Scientist: The target is the copper chaperone from Brochothrix thermosphacta.

Target sequence: MKTEIINVAGMSCQHCVNTIESSVKGLEGVSTVEVELPSGSVTVVFDPLKIGLAQIETAISERGYDIN

Starting antibody Fv, numbered sequentially along each chain: VH: EVQLVESGGGLVQPGGSLRLSCAASGFNLRYRAIHWVRQAPGKGLEWVAYIYPAYGSKDYADSVKGRFTISADTSKNTAYLQMNSLRAEDTAVYYCAREDLPPGDGKDRFLGYWGQGTLVTVSS VL: DIQMTQSPSSLSASVGDRVTITCRASQDISNNLAWYQQKPGKAPKLLIYSASTLQSGVPSRFSGSGSGTDFTLTISSLQPEDFATYYCQQLGNKPATFGQGTKVEIK

Computed backbone of the complex, before any changes:
Amino acid sequence: MKTEIINVAGMSCQHCVNTIESSVKGLEGVSTVEVELPSGSVTVVFDPLKIGLAQIETAISERGYDIN
Amino acid sequence: EVQLVESGGGLVQPGGSLRLSCAASGFNLRYRAIHWVRQAPGKGLEWVAYIYPAYGSKDYADSVKGRFTISADTSKNTAYLQMNSLRAEDTAVYYCAREDLPPGDGKDRFLGYWGQGTLVTVSS
Amino acid sequence: DIQMTQSPSSLSASVGDRVTITCRASQDISNNLAWYQQKPGKAPKLLIYSASTLQSGVPSRFSGSGSGTDFTLTISSLQPEDFATYYCQQLGNKPATFGQGTKVEIK
Repeated sequence: MKTEIINVAGMSCQHCVNTIESSVKGLEGVSTVEVELPSGSVTVVFDPLKIGLAQIETAISERGYDIN
Repeated sequence: EVQLVESGGGLVQPGGSLRLSCAASGFNLRYRAIHWVRQAPGKGLEWVAYIYPAYGSKDYADSVKGRFTISADTSKNTAYLQMNSLRAEDTAVYYCAREDLPPGDGKDRFLGYWGQGTLVTVSS
Repeated sequence: DIQMTQSPSSLSASVGDRVTITCRASQDISNNLAWYQQKPGKAPKLLIYSASTLQSGVPSRFSGSGSGTDFTLTISSLQPEDFATYYCQQLGNKPATFGQGTKVEIK
């Protein structure tokens, strides 16, 4: 398992948090996801043999948020 | 803040080549589609090409297919439009624009951010 | 490719007038329709996305309506700074296509 922190812009409310958490947690290979407001930090724990960081970041960006 | 800045326009003879740059800031180019849209003098907007670096996807308008090549260098956060075999009808202001979507269940796409444009004149 | 047809091609109106511009898509695009304003010598600026959602910072006198194939941009009370050319655009199906534009002139 690998832990990474992704800095995401444009998250300002709990609905944004729920959207990110749902989308990322649904990806195969992701174990946990935790979003911290107001910083916009998204901490993910994932299996690097199943999924890469770029795929997780792409999933976040597909919800209309920017990756810093 | 999200910004796009085009450069590389100029005067070129028919049959010549030119490379346009679209320098992006305030976001990671890898995760957004970048479009080139052009506007001939006194005319409307015409889509030219797009690139989405994360997926490695790109496409071109029929009018430029085979002559133009779109690319991106994500390490420089910059997209490029290589224009070869230029014709008089390619004379236009060339804009780069970022494809956006609404946060959440974003299915619709639109061009939310535009650069200032760079003029390409193809004339003998 | 999806054809986008705007009407009218140009219009003249007075400050305070209600202005309506229409856009017709050659096939159903649901609500995947954006409106842009372009002033002479400037880049286009997004006004409305998803047919009716105002972009942040756009004055409330602008509104959009429609779905499917027929869409309308309305300026409820025309202001001098609204002199511009307006474009509709779809990007629900690639490639992106634009209407031919509507030039709004203010007396």

Colleague: All structures here are modeled, so every effect on binding is a prediction rather than a measurement.

Scientist: Is heavy-chain R32N predicted to be an upgrade or a downgrade for binding?

Colleague: A downgrade. Heavy-chain Arg32, in CDR-H1, forms a salt bridge with target Asp66 and hydrogen bonds to the backbone of Ser61, Gly64 and Tyr65. The variant has no reliable pose, but asparagine is short and neutral, so it probably cannot span that network. The starting design remains the baseline.

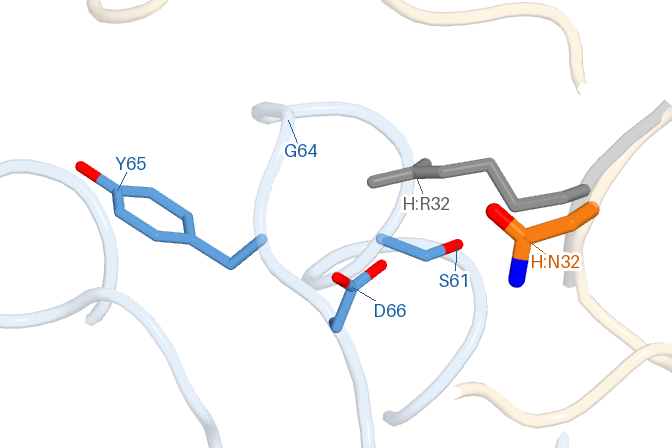
Heavy-chain R32N overlaid on the baseline pose near target Ser61, Gly64, Tyr65 and Asp66, with the old side chain gray, the new one orange and target residues blue. Each close-up shows one of several predicted models, with close polar atoms joined by dashes; the text follows the consensus of the predictions, so the two can differ.

Scientist: Does heavy-chain G104N weaken predicted binding?

Colleague: Yes, it does. Heavy-chain Gly104, in CDR-H3, makes a backbone-to-backbone hydrogen bond with target Arg63. Where asparagine would sit is uncertain. Adding a side chain may crowd this close approach or disfavor a loop shape that glycine adopts easily.

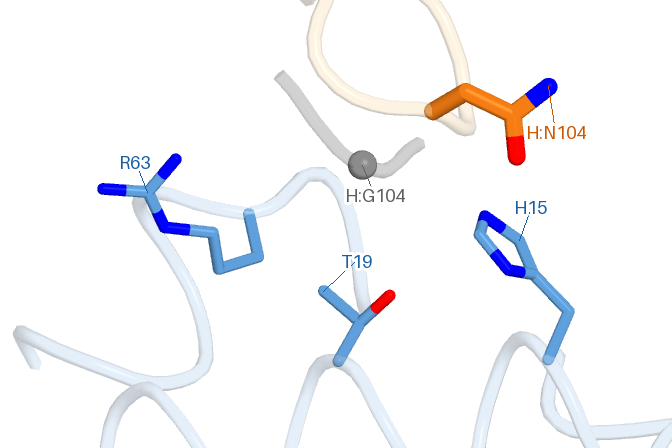
Heavy-chain G104N overlaid on the baseline pose, with target His15, Thr19 and Arg63.

Scientist: With heavy-chain R32F, is predicted binding increased, decreased or unchanged?

Colleague: Decreased, and the model settles on no clear pose. Phenylalanine has bulk, but it can neither pair with the charge of target Asp66 nor donate side-chain hydrogen bonds to the target backbone. Size alone seems a poor substitute for arginine's chemistry.

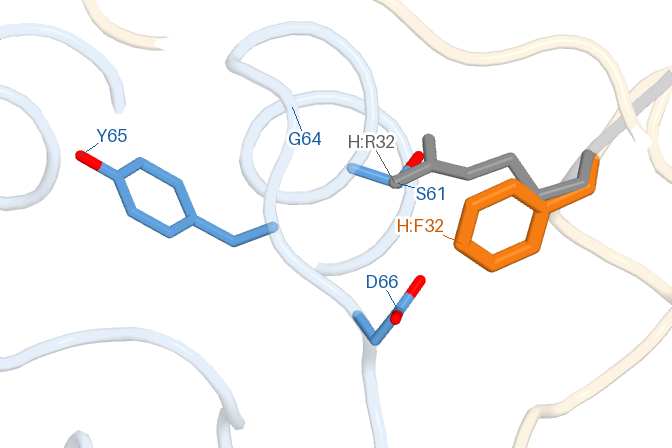
Heavy-chain R32F overlaid on the baseline pose, with target Ser61, Gly64, Tyr65 and Asp66.

Scientist: If heavy-chain Y31Q/G104L were built, would we expect it to beat the baseline?

Colleague: Probably not; it would fall short. Heavy-chain Tyr31, in CDR-H1, lies against target Glu57, Thr58, Ser61 and Ile67 and hydrogen bonds to Glu57. Glutamine gives up that broad ring, while leucine adds bulk where Gly104 meets target Arg63. The resulting pose is doubtful, and either substitution could be responsible.

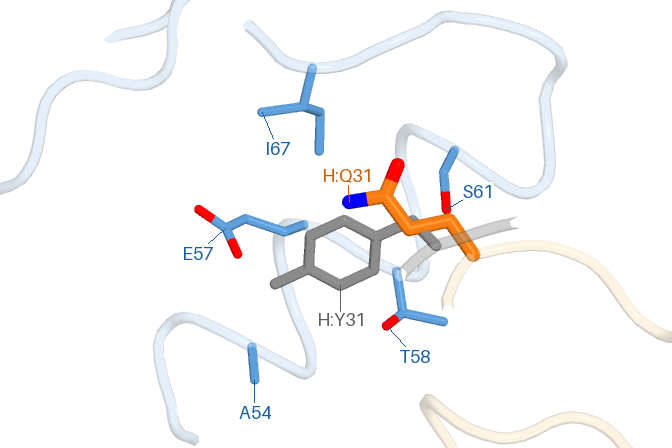
Heavy-chain Y31Q, with target Ala54, Glu57, Thr58, Ser61 and Ile67.

Scientist: Does heavy-chain L101P leave predicted binding intact?

Colleague: Yes, and it improves it. Proline rests against target Glu62 and Gly64, just as leucine does at this CDR-H3 position. Elsewhere, heavy-chain Tyr31 trades its contact with target Ser61 for Ala54. Heavy-chain Arg32 gains packing against Ser61 but loses its bond to Gly64, and heavy-chain Pro103 loses its packing with target Tyr65. These exchanges don't clearly explain the gain, though proline may stiffen the loop in a useful shape. This variant becomes the baseline.

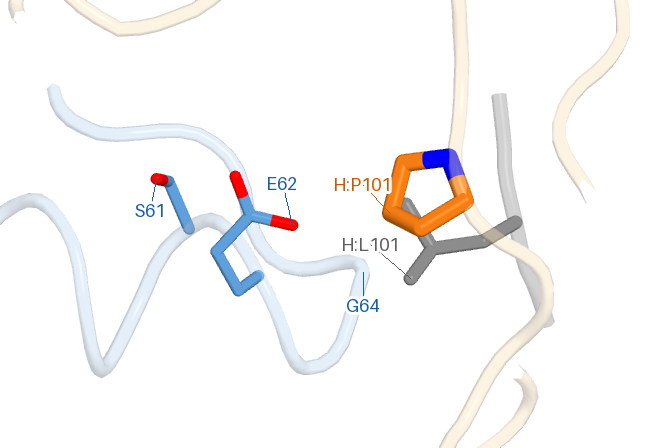
Heavy-chain L101P, with target Ser61, Glu62 and Gly64.

Scientist: Would heavy-chain F27I/Y31N be a predicted gain or loss for binding?

Colleague: A loss. In the baseline, heavy-chain Phe27 in CDR-H1 leans on target Asp66, while Tyr31 covers target Ala54, Glu57, Thr58 and Ile67 and bonds to Glu57. Both rings give way to smaller side chains, which plausibly cover less surface. The variant can't be placed with confidence, and this pair doesn't separate the two effects.

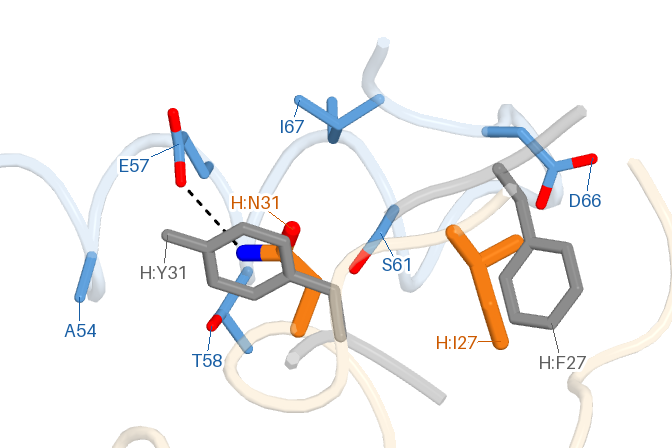
Heavy-chain F27I/Y31N, with target Ala54, Glu57, Thr58, Ser61, Asp66 and Ile67.

Scientist: Is heavy-chain Y31D/Y52F an upgrade or a downgrade in the predictions?

Colleague: A large downgrade, with no dependable pose. Aspartate replaces the Tyr31 ring with a negative charge that would lie near target Glu57. In CDR-H2, phenylalanine lacks the hydroxyl that lets heavy-chain Tyr52 hydrogen bond to target Glu62. Repulsion, lost packing and lost hydrogen bonds could all contribute.

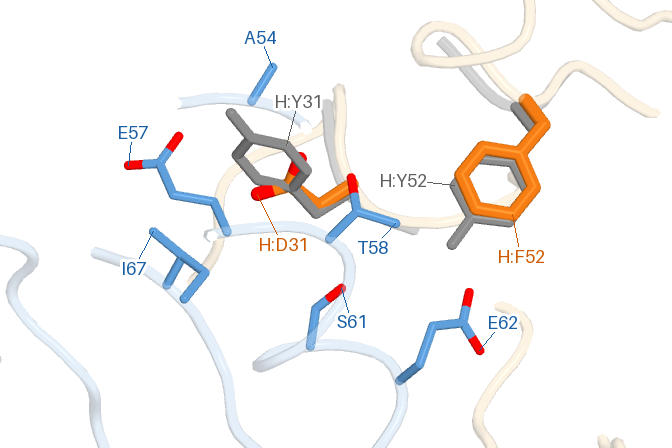
Heavy-chain Y31D/Y52F overlaid on the baseline pose, with target Ala54, Glu57, Thr58, Ser61, Glu62 and Ile67.

Scientist: Does heavy-chain Y55F/R109Y weaken modeled binding?

Colleague: Yes, severely. Heavy-chain Tyr55, in CDR-H2, sits against target Thr58, and heavy-chain Arg109, in CDR-H3, forms a salt bridge with target Glu62. Phenylalanine keeps a ring at 55, whereas tyrosine removes the charge at 109. That makes the salt bridge my first suspect, but the pose is unresolved and neither substitution appears alone.

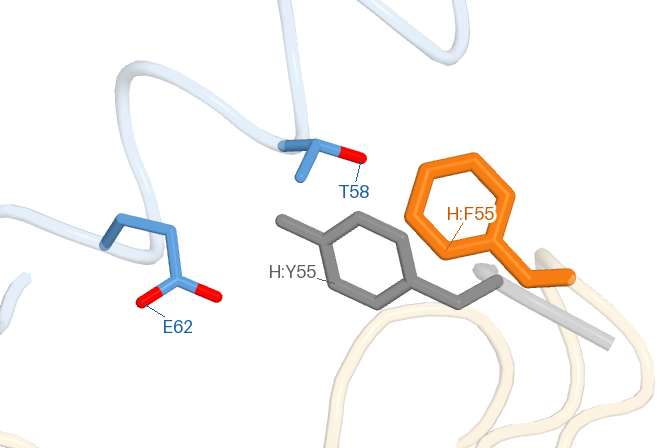
Heavy-chain Y55F overlaid on the baseline pose, with target Thr58 and Glu62.

Scientist: How would you classify predicted binding for heavy-chain Y55S/R98W: increased, decreased or unchanged?

Colleague: Sharply decreased. Serine removes the ring that meets target Thr58. Tryptophan puts a bulky, neutral group in place of heavy-chain Arg98, which pairs with target Asp66 from the base of CDR-H3. No trustworthy pose emerges, and the cost could come from either site or both.

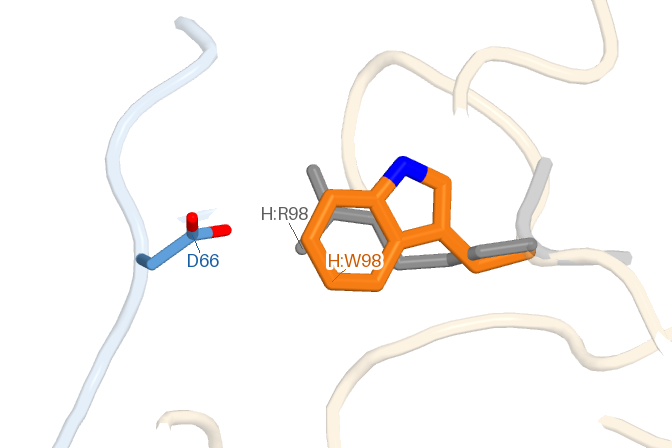
Heavy-chain R98W overlaid on the baseline pose, with target Asp66.

Scientist: Assuming heavy-chain G104W were built, would it be expected to outdo the baseline?

Colleague: Probably not; it would fall far short. Tryptophan brings the largest side chain to the spot where glycine bonds with the backbone of target Arg63. Its placement is uncertain, but together with the asparagine result, this suggests there is little room for a side chain.

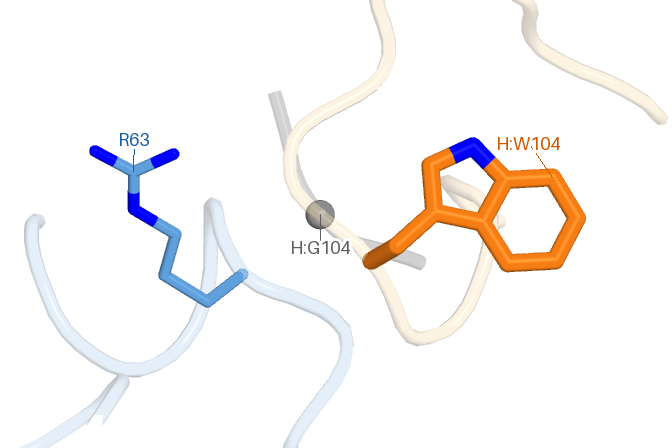
Heavy-chain G104W, with target Arg63.

Scientist: Does heavy-chain F27I on its own leave predicted binding intact?

Colleague: No, it impairs binding and leaves the pose in doubt. Branched isoleucine may not reproduce the flat ring's contact with target Asp66, or may support CDR-H1 less well. Since F27I is costly by itself, the F27I/Y31N result can't be pinned on Y31N.

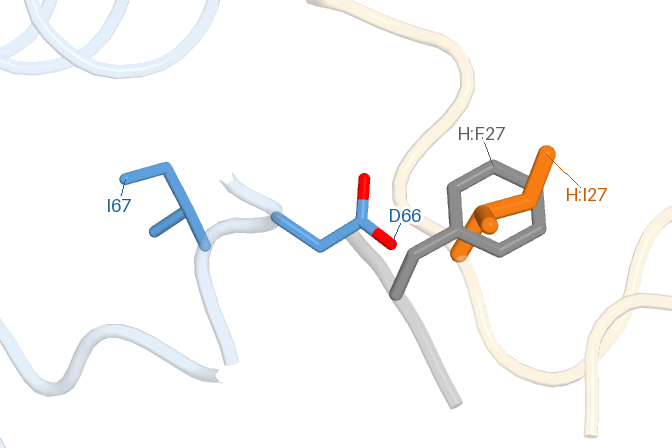
Heavy-chain F27I, with target Asp66 and Ile67.

Scientist: Would heavy-chain G26R be a gain or a loss in modeled binding?

Colleague: Neither one. Heavy-chain Gly26, in CDR-H1, only grazes target Asp66, and arginine finds no lasting contact with the target. A positive charge near an acidic residue apparently adds little unless the two actually pair. The baseline keeps L101P as its only substitution.

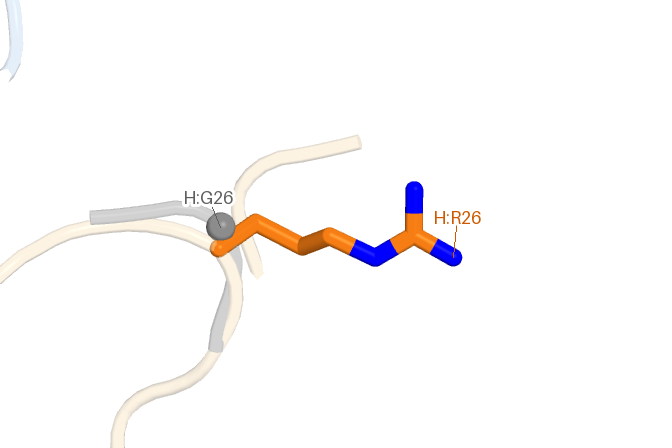
Heavy-chain G26R, with no target residue near enough to be drawn.

Scientist: For predicted binding, is heavy-chain P103K an upgrade or a downgrade?

Colleague: An upgrade. In the baseline, heavy-chain Pro103 in CDR-H3 merely brushes target Arg63. Lysine lies along target Gly64 and Tyr65 without forming a salt bridge, so the benefit may come from its long hydrocarbon stem. Heavy-chain Tyr31 also swaps target Ala54 back for Ser61. One possible drawback is that heavy-chain Arg109 now sits near target Arg63, another positive charge. P103K joins L101P in the baseline.

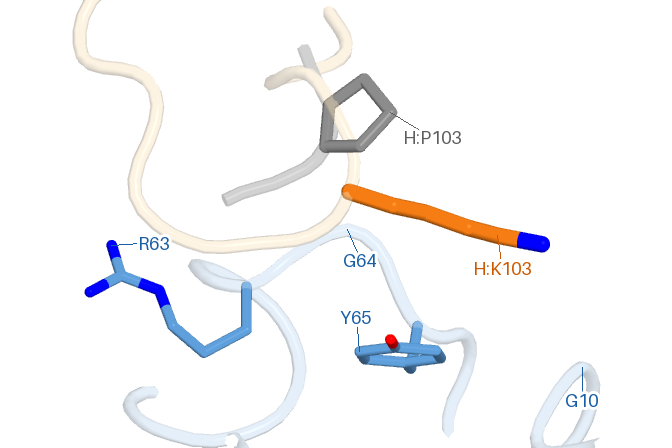
Heavy-chain P103K, with target Gly10, Arg63, Gly64 and Tyr65.

Scientist: Does heavy-chain N28Y/P102I weaken predicted binding?

Colleague: No, it strengthens it. Heavy-chain Asn28, in CDR-H1, hardly reaches target Ile67, whereas tyrosine settles against both Ile67 and Asn68. In CDR-H3, isoleucine at 102 only skims target Arg63 and Gly64, as proline does. Heavy-chain Asp105 gains a backbone hydrogen bond to target Arg63, and heavy-chain Arg109 is no longer close to that like charge, though heavy-chain Tyr55 loses a hydrogen bond to target Glu62. The new ring is an appealing explanation, but P102I could help by reshaping its loop. Both enter the baseline.

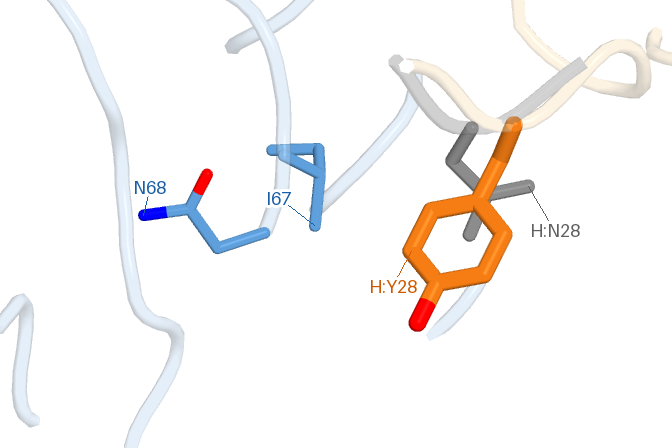
Heavy-chain N28Y, with target Ile67 and Asn68.

Scientist: With heavy-chain R32Q, is modeled binding increased, decreased or unchanged?

Colleague: Greatly decreased, with no convincing pose. In this baseline, heavy-chain Arg32 rests on target Ser61, bonds to the backbone of Ser61 and Tyr65, and pairs with Asp66. Glutamine can donate hydrogen bonds, but like asparagine and phenylalanine it lacks arginine's charge and reach, which this site appears to need together.

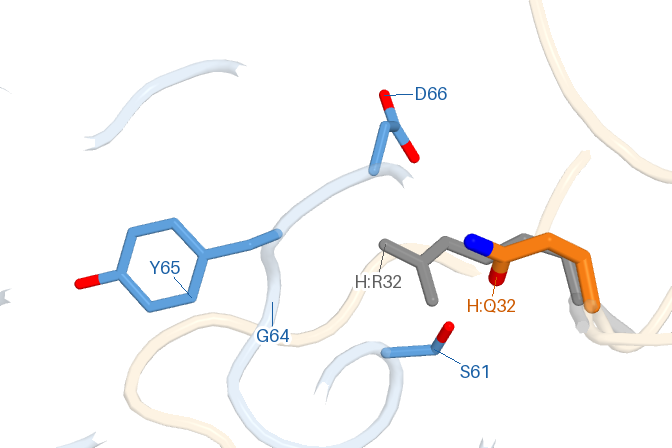
Heavy-chain R32Q overlaid on the baseline pose, with target Ser61, Gly64, Tyr65 and Asp66.

Scientist: Which design comes out best overall?

Colleague: The one carrying heavy-chain N28Y/L101P/P102I/P103K, with the light chain unchanged. It is predicted to bind far better than the starting design, and its interface is modeled with confidence.

Final sequence: VH: EVQLVESGGGLVQPGGSLRLSCAASGFYLRYRAIHWVRQAPGKGLEWVAYIYPAYGSKDYADSVKGRFTISADTSKNTAYLQMNSLRAEDTAVYYCAREDPIKGDGKDRFLGYWGQGTLVTVSS VL: DIQMTQSPSSLSASVGDRVTITCRASQDISNNLAWYQQKPGKAPKLLIYSASTLQSGVPSRFSGSGSGTDFTLTISSLQPEDFATYYCQQLGNKPATFGQGTKVEIK

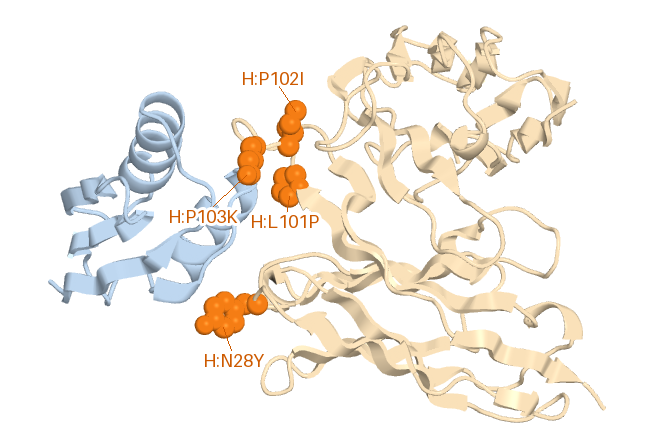
The whole final complex, with the target pale blue, the binder pale orange and side chains that differ from the start as orange spheres.

Scientist: So what does this target want from a binder?

Colleague: The predictions favor heavy-chain loops that meet its acidic residues with well-placed arginines: Arg32 and Arg98 at target Asp66, and Arg109 at target Glu62. They also favor aromatic cover, with heavy-chain Phe27 retained, Tyr28 on target Ile67 and Asn68, Tyr31 across Glu57, Thr58, Ser61 and Ile67, and Tyr52 and Tyr55 around Glu62. In CDR-H3, they favor proline at 101, lysine at 103 along target Gly64 and Tyr65, and glycine at 104 so the backbone can approach target Arg63.

The support is most direct for heavy-chain positions 27, 32, 101, 103 and 104, where substitutions appear alone; the other preferences rest on modeled contacts and paired substitutions. The predictions argue against neutral replacements for the salt-bridging arginines, bulk at 104, loss of the contacting rings and, more tentatively, negative charge beside target Glu57.